The chemical problem at this site is to cover exposed hydrophobic side chains while satisfying the polar and basic groups beside them. The target is a bacterial ferrous iron transporter FeoA-like domain-containing protein, and the binder is a nanobody.

Target: MPLTFAKPGHTGVIQRILGKDEARRHLESLGFVVGAAVSVVAERGGNLILQIRDSRVALDRATASRILIS

Starting nanobody: QLQLVESGGGLVQAGGSMRLSCAASGSLEGYIVGWHRQAPGKQRELVAAIFERYTKYDDSVKGRFTISRDNTKNTVYLQMNSLKVEDTAVYYCARLDLDDDGVYYYWGQGTQVTVSS

The predicted pose of the binder on its target:
């Protein structure tokens, strides 16, 4: 399921990150890796506020669309 | 270059039903595909999206609208039931593509839906 299909309060496990190259590597450097748990905290102004490990990270919806969760 | 062509719009009375179609010149399988709408003076907003077996709906249309896909025809549908005047908008089909530099939408030209009381 795309991460952008999840509602605030949902927690999923990253199964895949779409795309190649630098955009994917940047997400991985922020902790978005296969097997990691991610929670949708809020949706605000075209951005998703996400909990990944011990951090809160804001991603725009376009970038968050690269993340597939279970 | 992918082309998307919407059809099925028109005038309908409140409480009525309408089905929109989006024919694609290429595959929609493996992509997030959605219907967006834009009412006069408002920003374009997501109405419904589909990826594989997963669907998402805006809260204002949930229970009334159904997105579906026919991969053999490269076509996405929006079944709209219990239409309200506030559903009046231009409806756009979109396919979300990811590339190295970011995210790109392929958009159709739009189809007008007008709901009269």
């Amino acid at each position: 399921m795309p991460l952008t299909f999840a509602k605030p309060g949902h927690t999923g496990v990253i199964q895949r990150i779409l795309g190649k190259d630098e955009a994917r590597r940047h997400l991985e450097s922020l902790g978005f890796v296969v097997g990691a748990a991610v929670s949708v905290v809020a949706e605000r102004g075209g951005n998703l506020i996400l909990q990944i490990r011990d951090s809160r990270v804001a991603l725009d919806r376009a970038t968050a669309s690269r993340i597939l969760i279970s | 270059q992918l082309q998307l062509v919407e059809s099925g719009g028109g005038l309908v009375q409140a409480g009525g039903s309408m089905r929109l179609s989006c024919a694609a010149s290429g595959s929609l399988e493996g992509y997030i595909v959605g219907w967006h709408r834009q009412a006069p003076g408002k920003q374009r907003e997501l109405v419904a999206a589909i990826f594989e077996r997963y669907t998402k709906y805006d809260d204002s249309v949930k229970g009334r609208f159904t997105i579906s896909r026919d991969n053999t025809k490269n076509t996405v549908y929006l079944q709209m039931n219990s239409l309200k005047v506030e559903d009046t908008a231009v409806y756009y089909c979109a396919r979300l593509d990811l590339d190295d530099d970011g995210v790109y939408y392929y958009w159709g030209q739009g189809t007008q839906v007008t709901v009269s009381s």

Every structure and outcome here is computed, with nothing measured at the bench. Numbering runs sequentially along each chain, not by an antibody scheme. Each mutant is compared with its parent, the best design so far.

## Mutant 1: two CDR3 leucines

Glutamine goes in place of Leu96, which grazes target Ser65, and tyrosine in place of Leu98, which rests against target Leu18 and Arg66. The pair is predicted to strengthen binding and is carried forward. Both new residues hydrogen-bond to Ser65, and Tyr98 also bonds to its backbone while keeping the old packing. Giving that serine polar partners probably explains the gain.

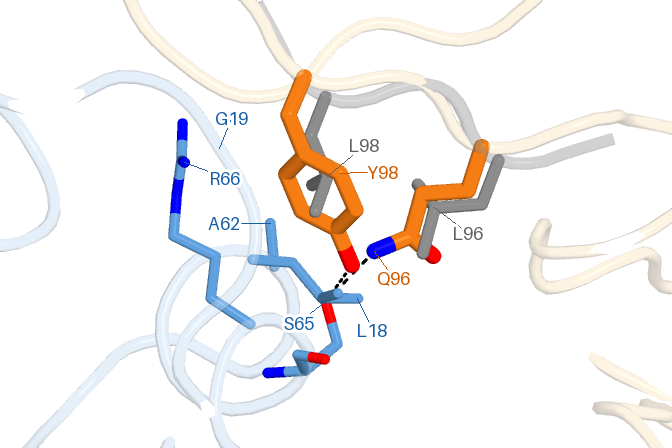
Gln96 and Tyr98 (orange) replace leucines (gray) near target Leu18, Ser65 and Arg66 (blue). In every panel, a dashed line is a polar contact in that particular model; the text follows the consensus of the predictions, so the two can differ.

## Mutant 2: larger CDR3 residues

Tryptophan stands in place of that Tyr98, tyrosine in place of Gly102, whose backbone bonds to target Arg66, and isoleucine in place of Val103, which touches target Ala62. This is a poorer predicted binder. Packing survives, but the bonds from position 98 to the Ser65 backbone and from 102 to Arg66 disappear, which may be the cost.

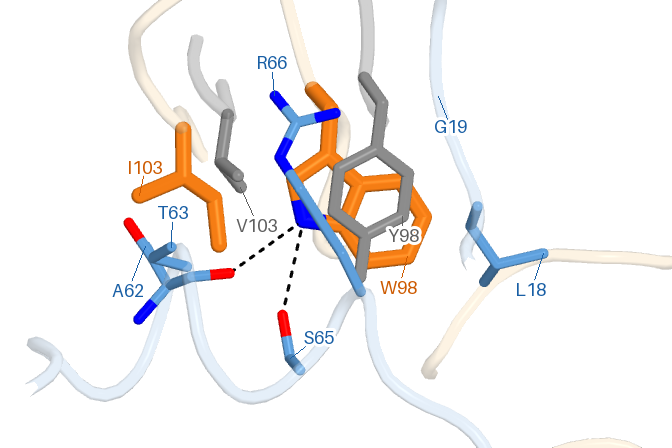
Trp98 and Ile103 replace tyrosine and valine near target Leu18, Ala62 and Arg66.

## Mutant 3: around target Phe5

Valine goes in place of both Ile32 and Ala49, and glutamate in place of Thr55. Ile32 contacts target Pro2 and Phe5, Ala49 sits against Phe5, and Thr55 brushes it. The swaps are predicted to destabilize the complex greatly. No reliable pose emerges, so a spoiled fit around the ring is only a guess.

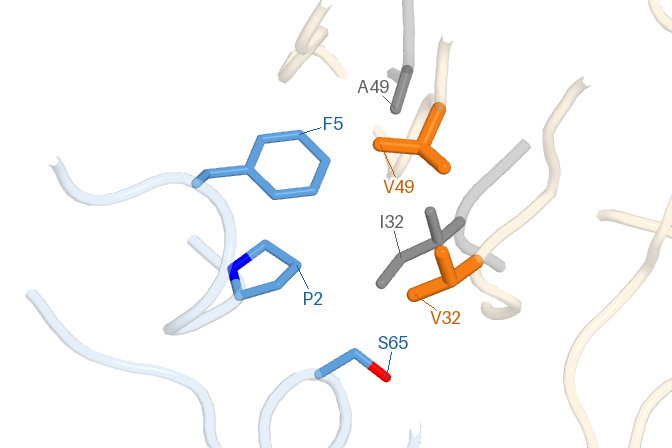
Valines replace Ile32 and Ala49 near target Pro2 and Phe5.

## Mutant 4: all three loops

Asparagine takes the place of Ile32, glycine that of Tyr54, which covers target Met1 and Phe5, and tryptophan that of Tyr98, a partner of target Ser65. Predicted binding is far weaker, and the nanobody cannot be placed with confidence. Stripping two hydrophobic contacts from Phe5 is a plausible cause.

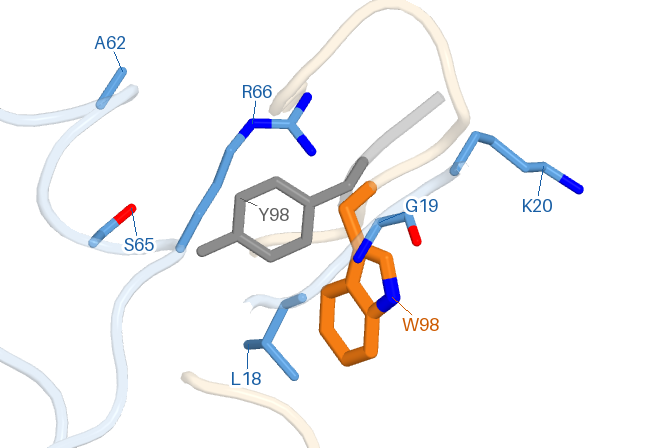
Tryptophan in place of Tyr98, overlaid on the parent's pose near target Leu18, Ser65 and Arg66.

## Mutant 5: positions 54 and 103

Here valine is in place of Tyr54, over target Met1 and Phe5, and aspartate in place of Val103, against target Ala62. The combination is expected to hurt. Both retain their contacts, but Asp103 lies near target Asp60, and Gly102 loses its bond to target Arg66. Repulsion between the carboxylates likely contributes.

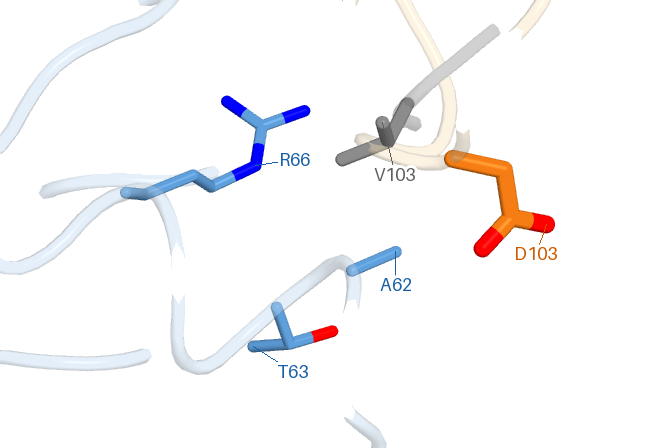
Aspartate in place of Val103, with target Ala62, Thr63 and Arg66.

## Mutant 6: a ring and an acid

Phenylalanine goes in place of Ala49, which abuts target Phe5, and aspartate in place of Tyr98, which spans target Leu18, Ser65 and Arg66. The result is a much poorer predicted binder, without a trustworthy pose. Crowding at 49 or lost packing at 98 could be responsible.

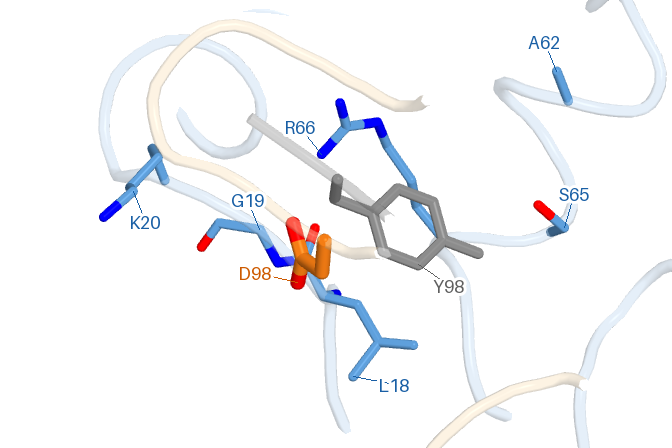
Aspartate in place of Tyr98, overlaid on the parent's pose beside target Leu18, Ser65 and Arg66.

## Mutant 7: small polar residues

Aspartate replaces Ile32, on target Pro2 and Phe5; asparagine replaces Tyr98, on target Leu18, Ser65 and Arg66; and serine replaces Asp100, which skims target Lys20. Together they are predicted to weaken binding. Asp32 keeps only Phe5, and Asn98 only Leu18. The pose shifts, and new contacts, including a backbone bond from Asp101 to Lys20, apparently fail to repay the losses.

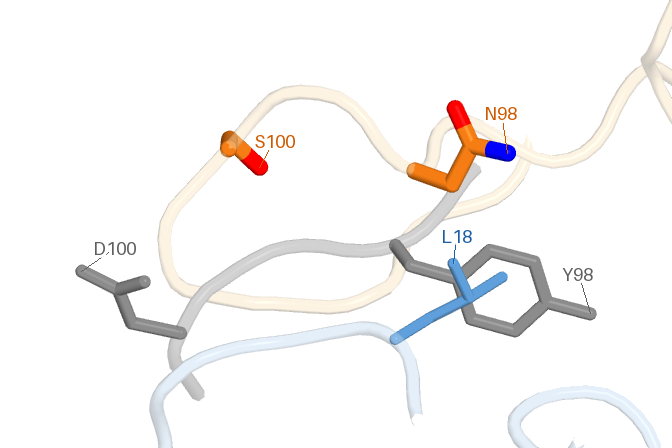
Asn98 and Ser100 replace tyrosine and aspartate, with target Leu18 drawn and the parent overlaid on the new pose.

## Mutant 8: two charges

Arginine sits in place of Ile50, at the fringe of target Phe5, and glutamate in place of Tyr98, against target Leu18, Ser65 and Arg66. The predicted complex is less stable. Arg50 stays peripheral. Glu98 keeps Leu18 and bonds to the backbone of target Gly19 but leaves Ser65 and Arg66, and Gly102 also releases Arg66. Loosening the hold on that helix is the likely penalty.

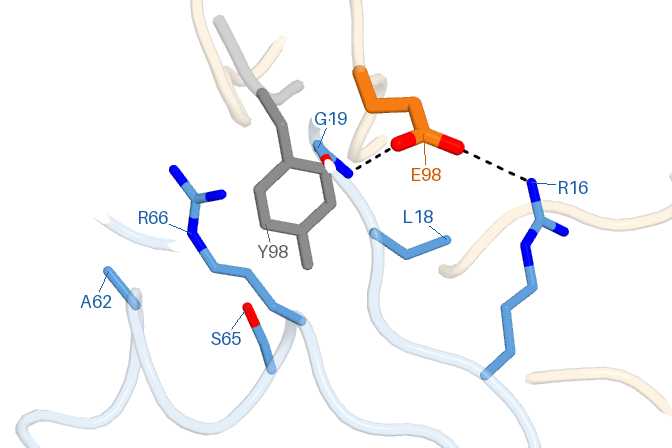
Glutamate in place of Tyr98, near target Leu18, Gly19 and Arg66.

## Mutant 9: the CDR3 tip

Glutamate goes in place of Asp100, which grazes target Lys20, and proline in place of Gly102, a backbone partner of target Arg66. These swaps are expected to help, and the mutant becomes the parent. Arg66 now bonds to the backbones of Tyr98 and Glu100 and forms a salt bridge with binder Asp101. Tyr98 gives up its bonds to target Ser65 and its packing against Arg66. Proline may favor a loop shape that suits the arginine, though neither swap is tested alone.

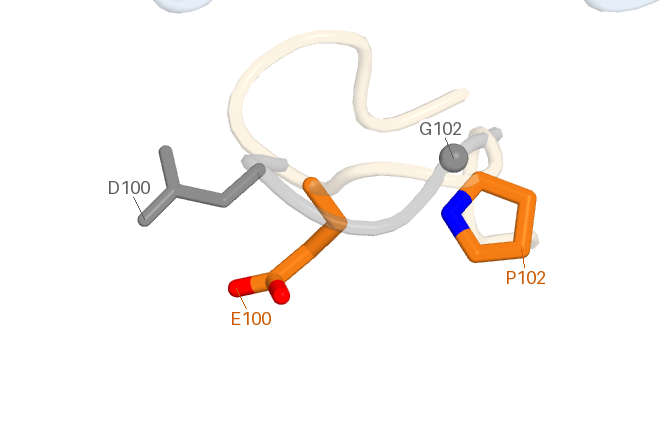
Glu100 and Pro102 replace aspartate and glycine, with the previous parent overlaid on the new pose.

## Mutant 10: three smaller side chains

Alanine takes the place of Val33, which has no steady target contact; histidine that of Tyr98, on target Leu18 and Arg66; and threonine that of Tyr105, on target Ala62. This is a better predicted binder, and all three swaps are kept. His98 preserves the tyrosine's contacts, Ala33 and Thr105 make no lasting ones, and binder Phe51 now reaches Leu18. That added packing may help, but no single swap can be credited.

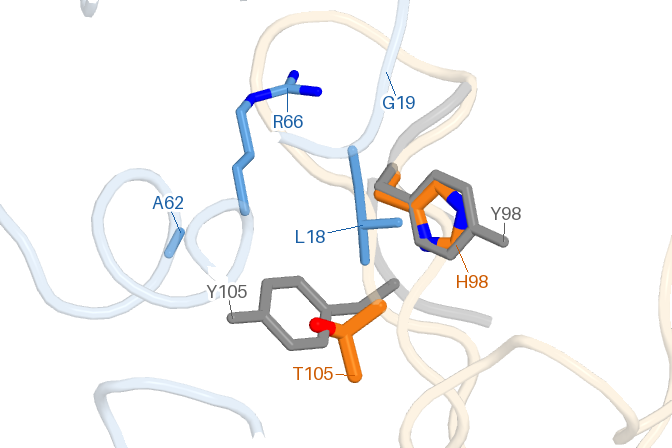
His98 and Thr105 replace tyrosines, shown with target Leu18, Ala62 and Arg66.

## Mutant 11: positions 50, 98 and 103

Phenylalanine replaces Ile50, at the edge of target Phe5; methionine replaces His98, on target Leu18 and Arg66; and threonine replaces Val103, now against target Ala62 and Arg66. Binding is predicted to weaken sharply. Phe50 remains marginal, Thr103 makes only glancing contacts, and Phe51 leaves Leu18. Although Pro102 now leans on Arg66, the backbone bonds from 98 and 100 vanish, probably a substantial loss.

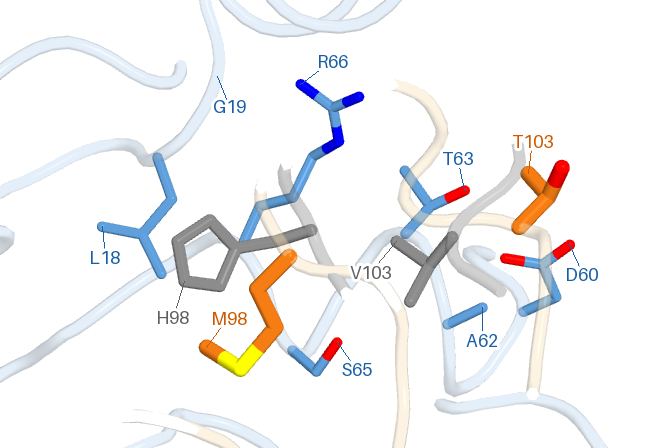
Met98 and Thr103 replace histidine and valine near target Leu18, Ala62 and Arg66.

## Mutant 12: two aliphatic residues

Leucine returns in place of Gln96, which bonds to target Ser65, with valine in place of His98, on target Leu18 and Arg66. This is expected to hurt badly. Val98 keeps those contacts and adds packing against Ser65, but the glutamine's hydrogen bond is gone and Phe51 leaves Leu18. Nonpolar contact seems a poor substitute.

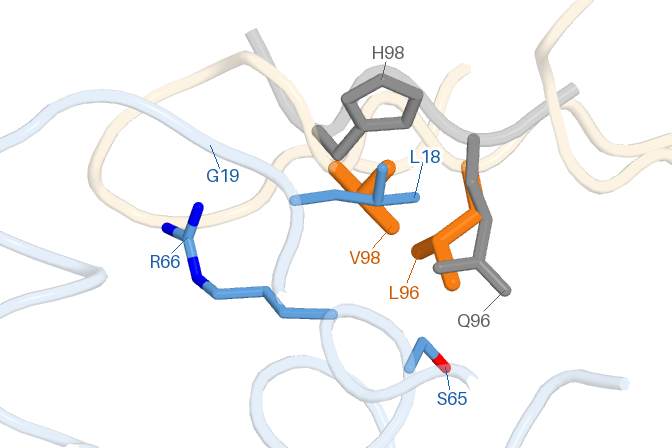
Leu96 and Val98 replace glutamine and histidine near target Leu18, Ser65 and Arg66.

## Mutant 13: positions 96, 98 and 103

Leucine again replaces Gln96, the partner of target Ser65, with threonine in place of His98, on target Leu18, and proline in place of Val103, on target Ala62 and Arg66. The predicted complex is far less stable. Thr98 touches Leu18, Ser65 and Arg66, and Pro103 keeps the valine's contacts. The missing Ser65 bond and Phe51's lost contact with Leu18 are again the suspects.

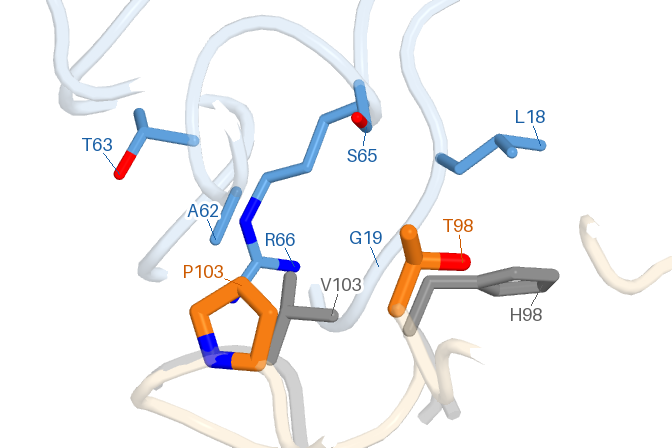
Thr98 and Pro103 replace histidine and valine near target Leu18, Ala62 and Arg66.

## Mutant 14: CDR2 and position 100

Leucine goes in place of Phe51, which contacts target Pro2, Phe5, Leu18 and Leu68. Isoleucine replaces Lys56, which lies on Phe5 and bonds to the backbone of target Thr4, and tyrosine replaces Glu100, a backbone partner of target Arg66. This is a far poorer predicted binder, with no dependable pose. Losing the broad aromatic contact or the lysine's bond could explain it.

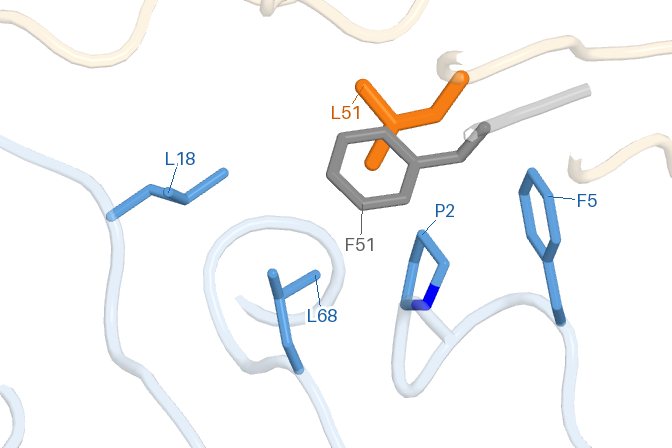
Leucine in place of Phe51, among target Pro2, Phe5, Leu18 and Leu68.

## Mutant 15: positions 96, 98 and 99

Leucine stands in place of Gln96, proline in place of His98, and glutamate in place of Asp99. The first two engage target Ser65, Leu18 and Arg66, while Asp99 brushes target Lys20. The set is predicted to destabilize the complex severely, leaving its geometry uncertain. Proline might distort the backbone that holds Arg66, and leucine cannot replace the side-chain bond to Ser65.

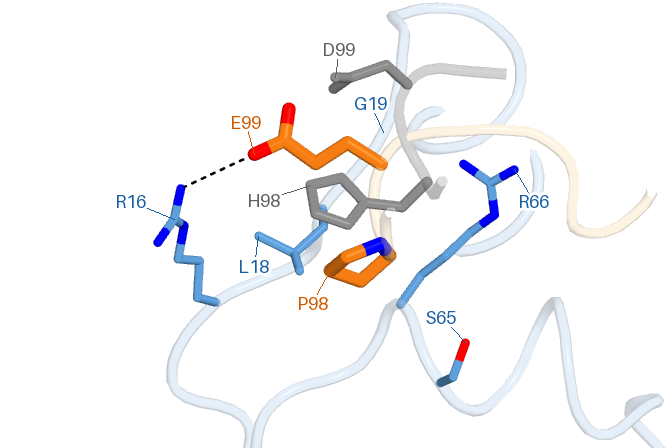
Pro98 and Glu99 replace histidine and aspartate, shown with target Leu18, Ser65 and Arg66.

## Mutant 16: positions 98 and 103

Glutamine goes in place of His98, on target Leu18 and Arg66, and proline in place of Val103, on target Ala62 and Arg66. Predicted binding weakens greatly. Pro103 keeps its neighbors, and Gln98 retains the backbone bond and touches target Ser65, but both it and Phe51 lose Leu18. Uncovering that leucine may be the cost.

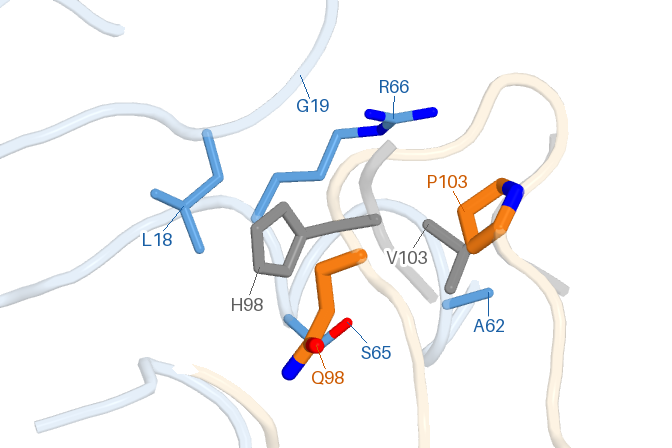
Gln98 and Pro103 replace histidine and valine near target Leu18, Ser65 and Arg66.

## What the target wants

Mutant 10 is the best design, a far better predicted binder than the start. It carries Ala33, Gln96, His98, Glu100, Pro102 and Thr105.

Final nanobody: QLQLVESGGGLVQAGGSMRLSCAASGSLEGYIAGWHRQAPGKQRELVAAIFERYTKYDDSVKGRFTISRDNTKNTVYLQMNSLKVEDTAVYYCARQDHDEDPVYTYWGQGTQVTVSS

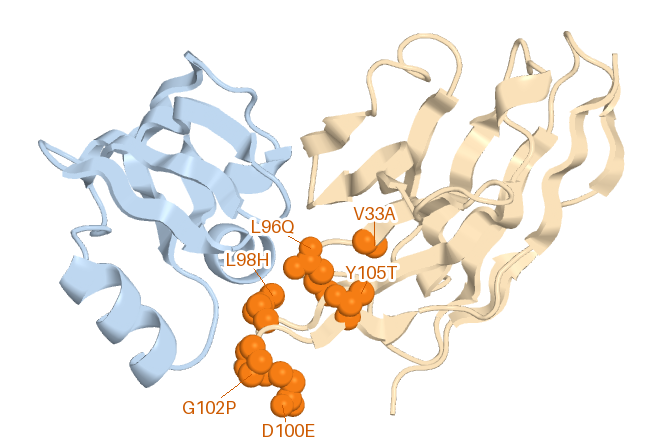
The final complex, with the target pale blue, the binder pale orange and the changed side chains as orange spheres.

The predictions favor a close hydrophobic fit around target Phe5, built from branched Ile32, small Ala49, aromatic Phe51 and Tyr54, and Lys56, which also bonds to the target backbone. They favor a hydrogen-bonding glutamine at 96 for target Ser65, and the rings of His98 and Phe51 over target Leu18. Target Arg66 is best served by the backbone at 98 and 100 and an acid at 101, in a loop carrying Pro102 and nonpolar Val103.

They disfavor resizing the residues around Phe5, an acid at 103 near target Asp60, and trading away Gln96 or His98. Because every mutant combines swaps, these preferences for individual positions remain inferences.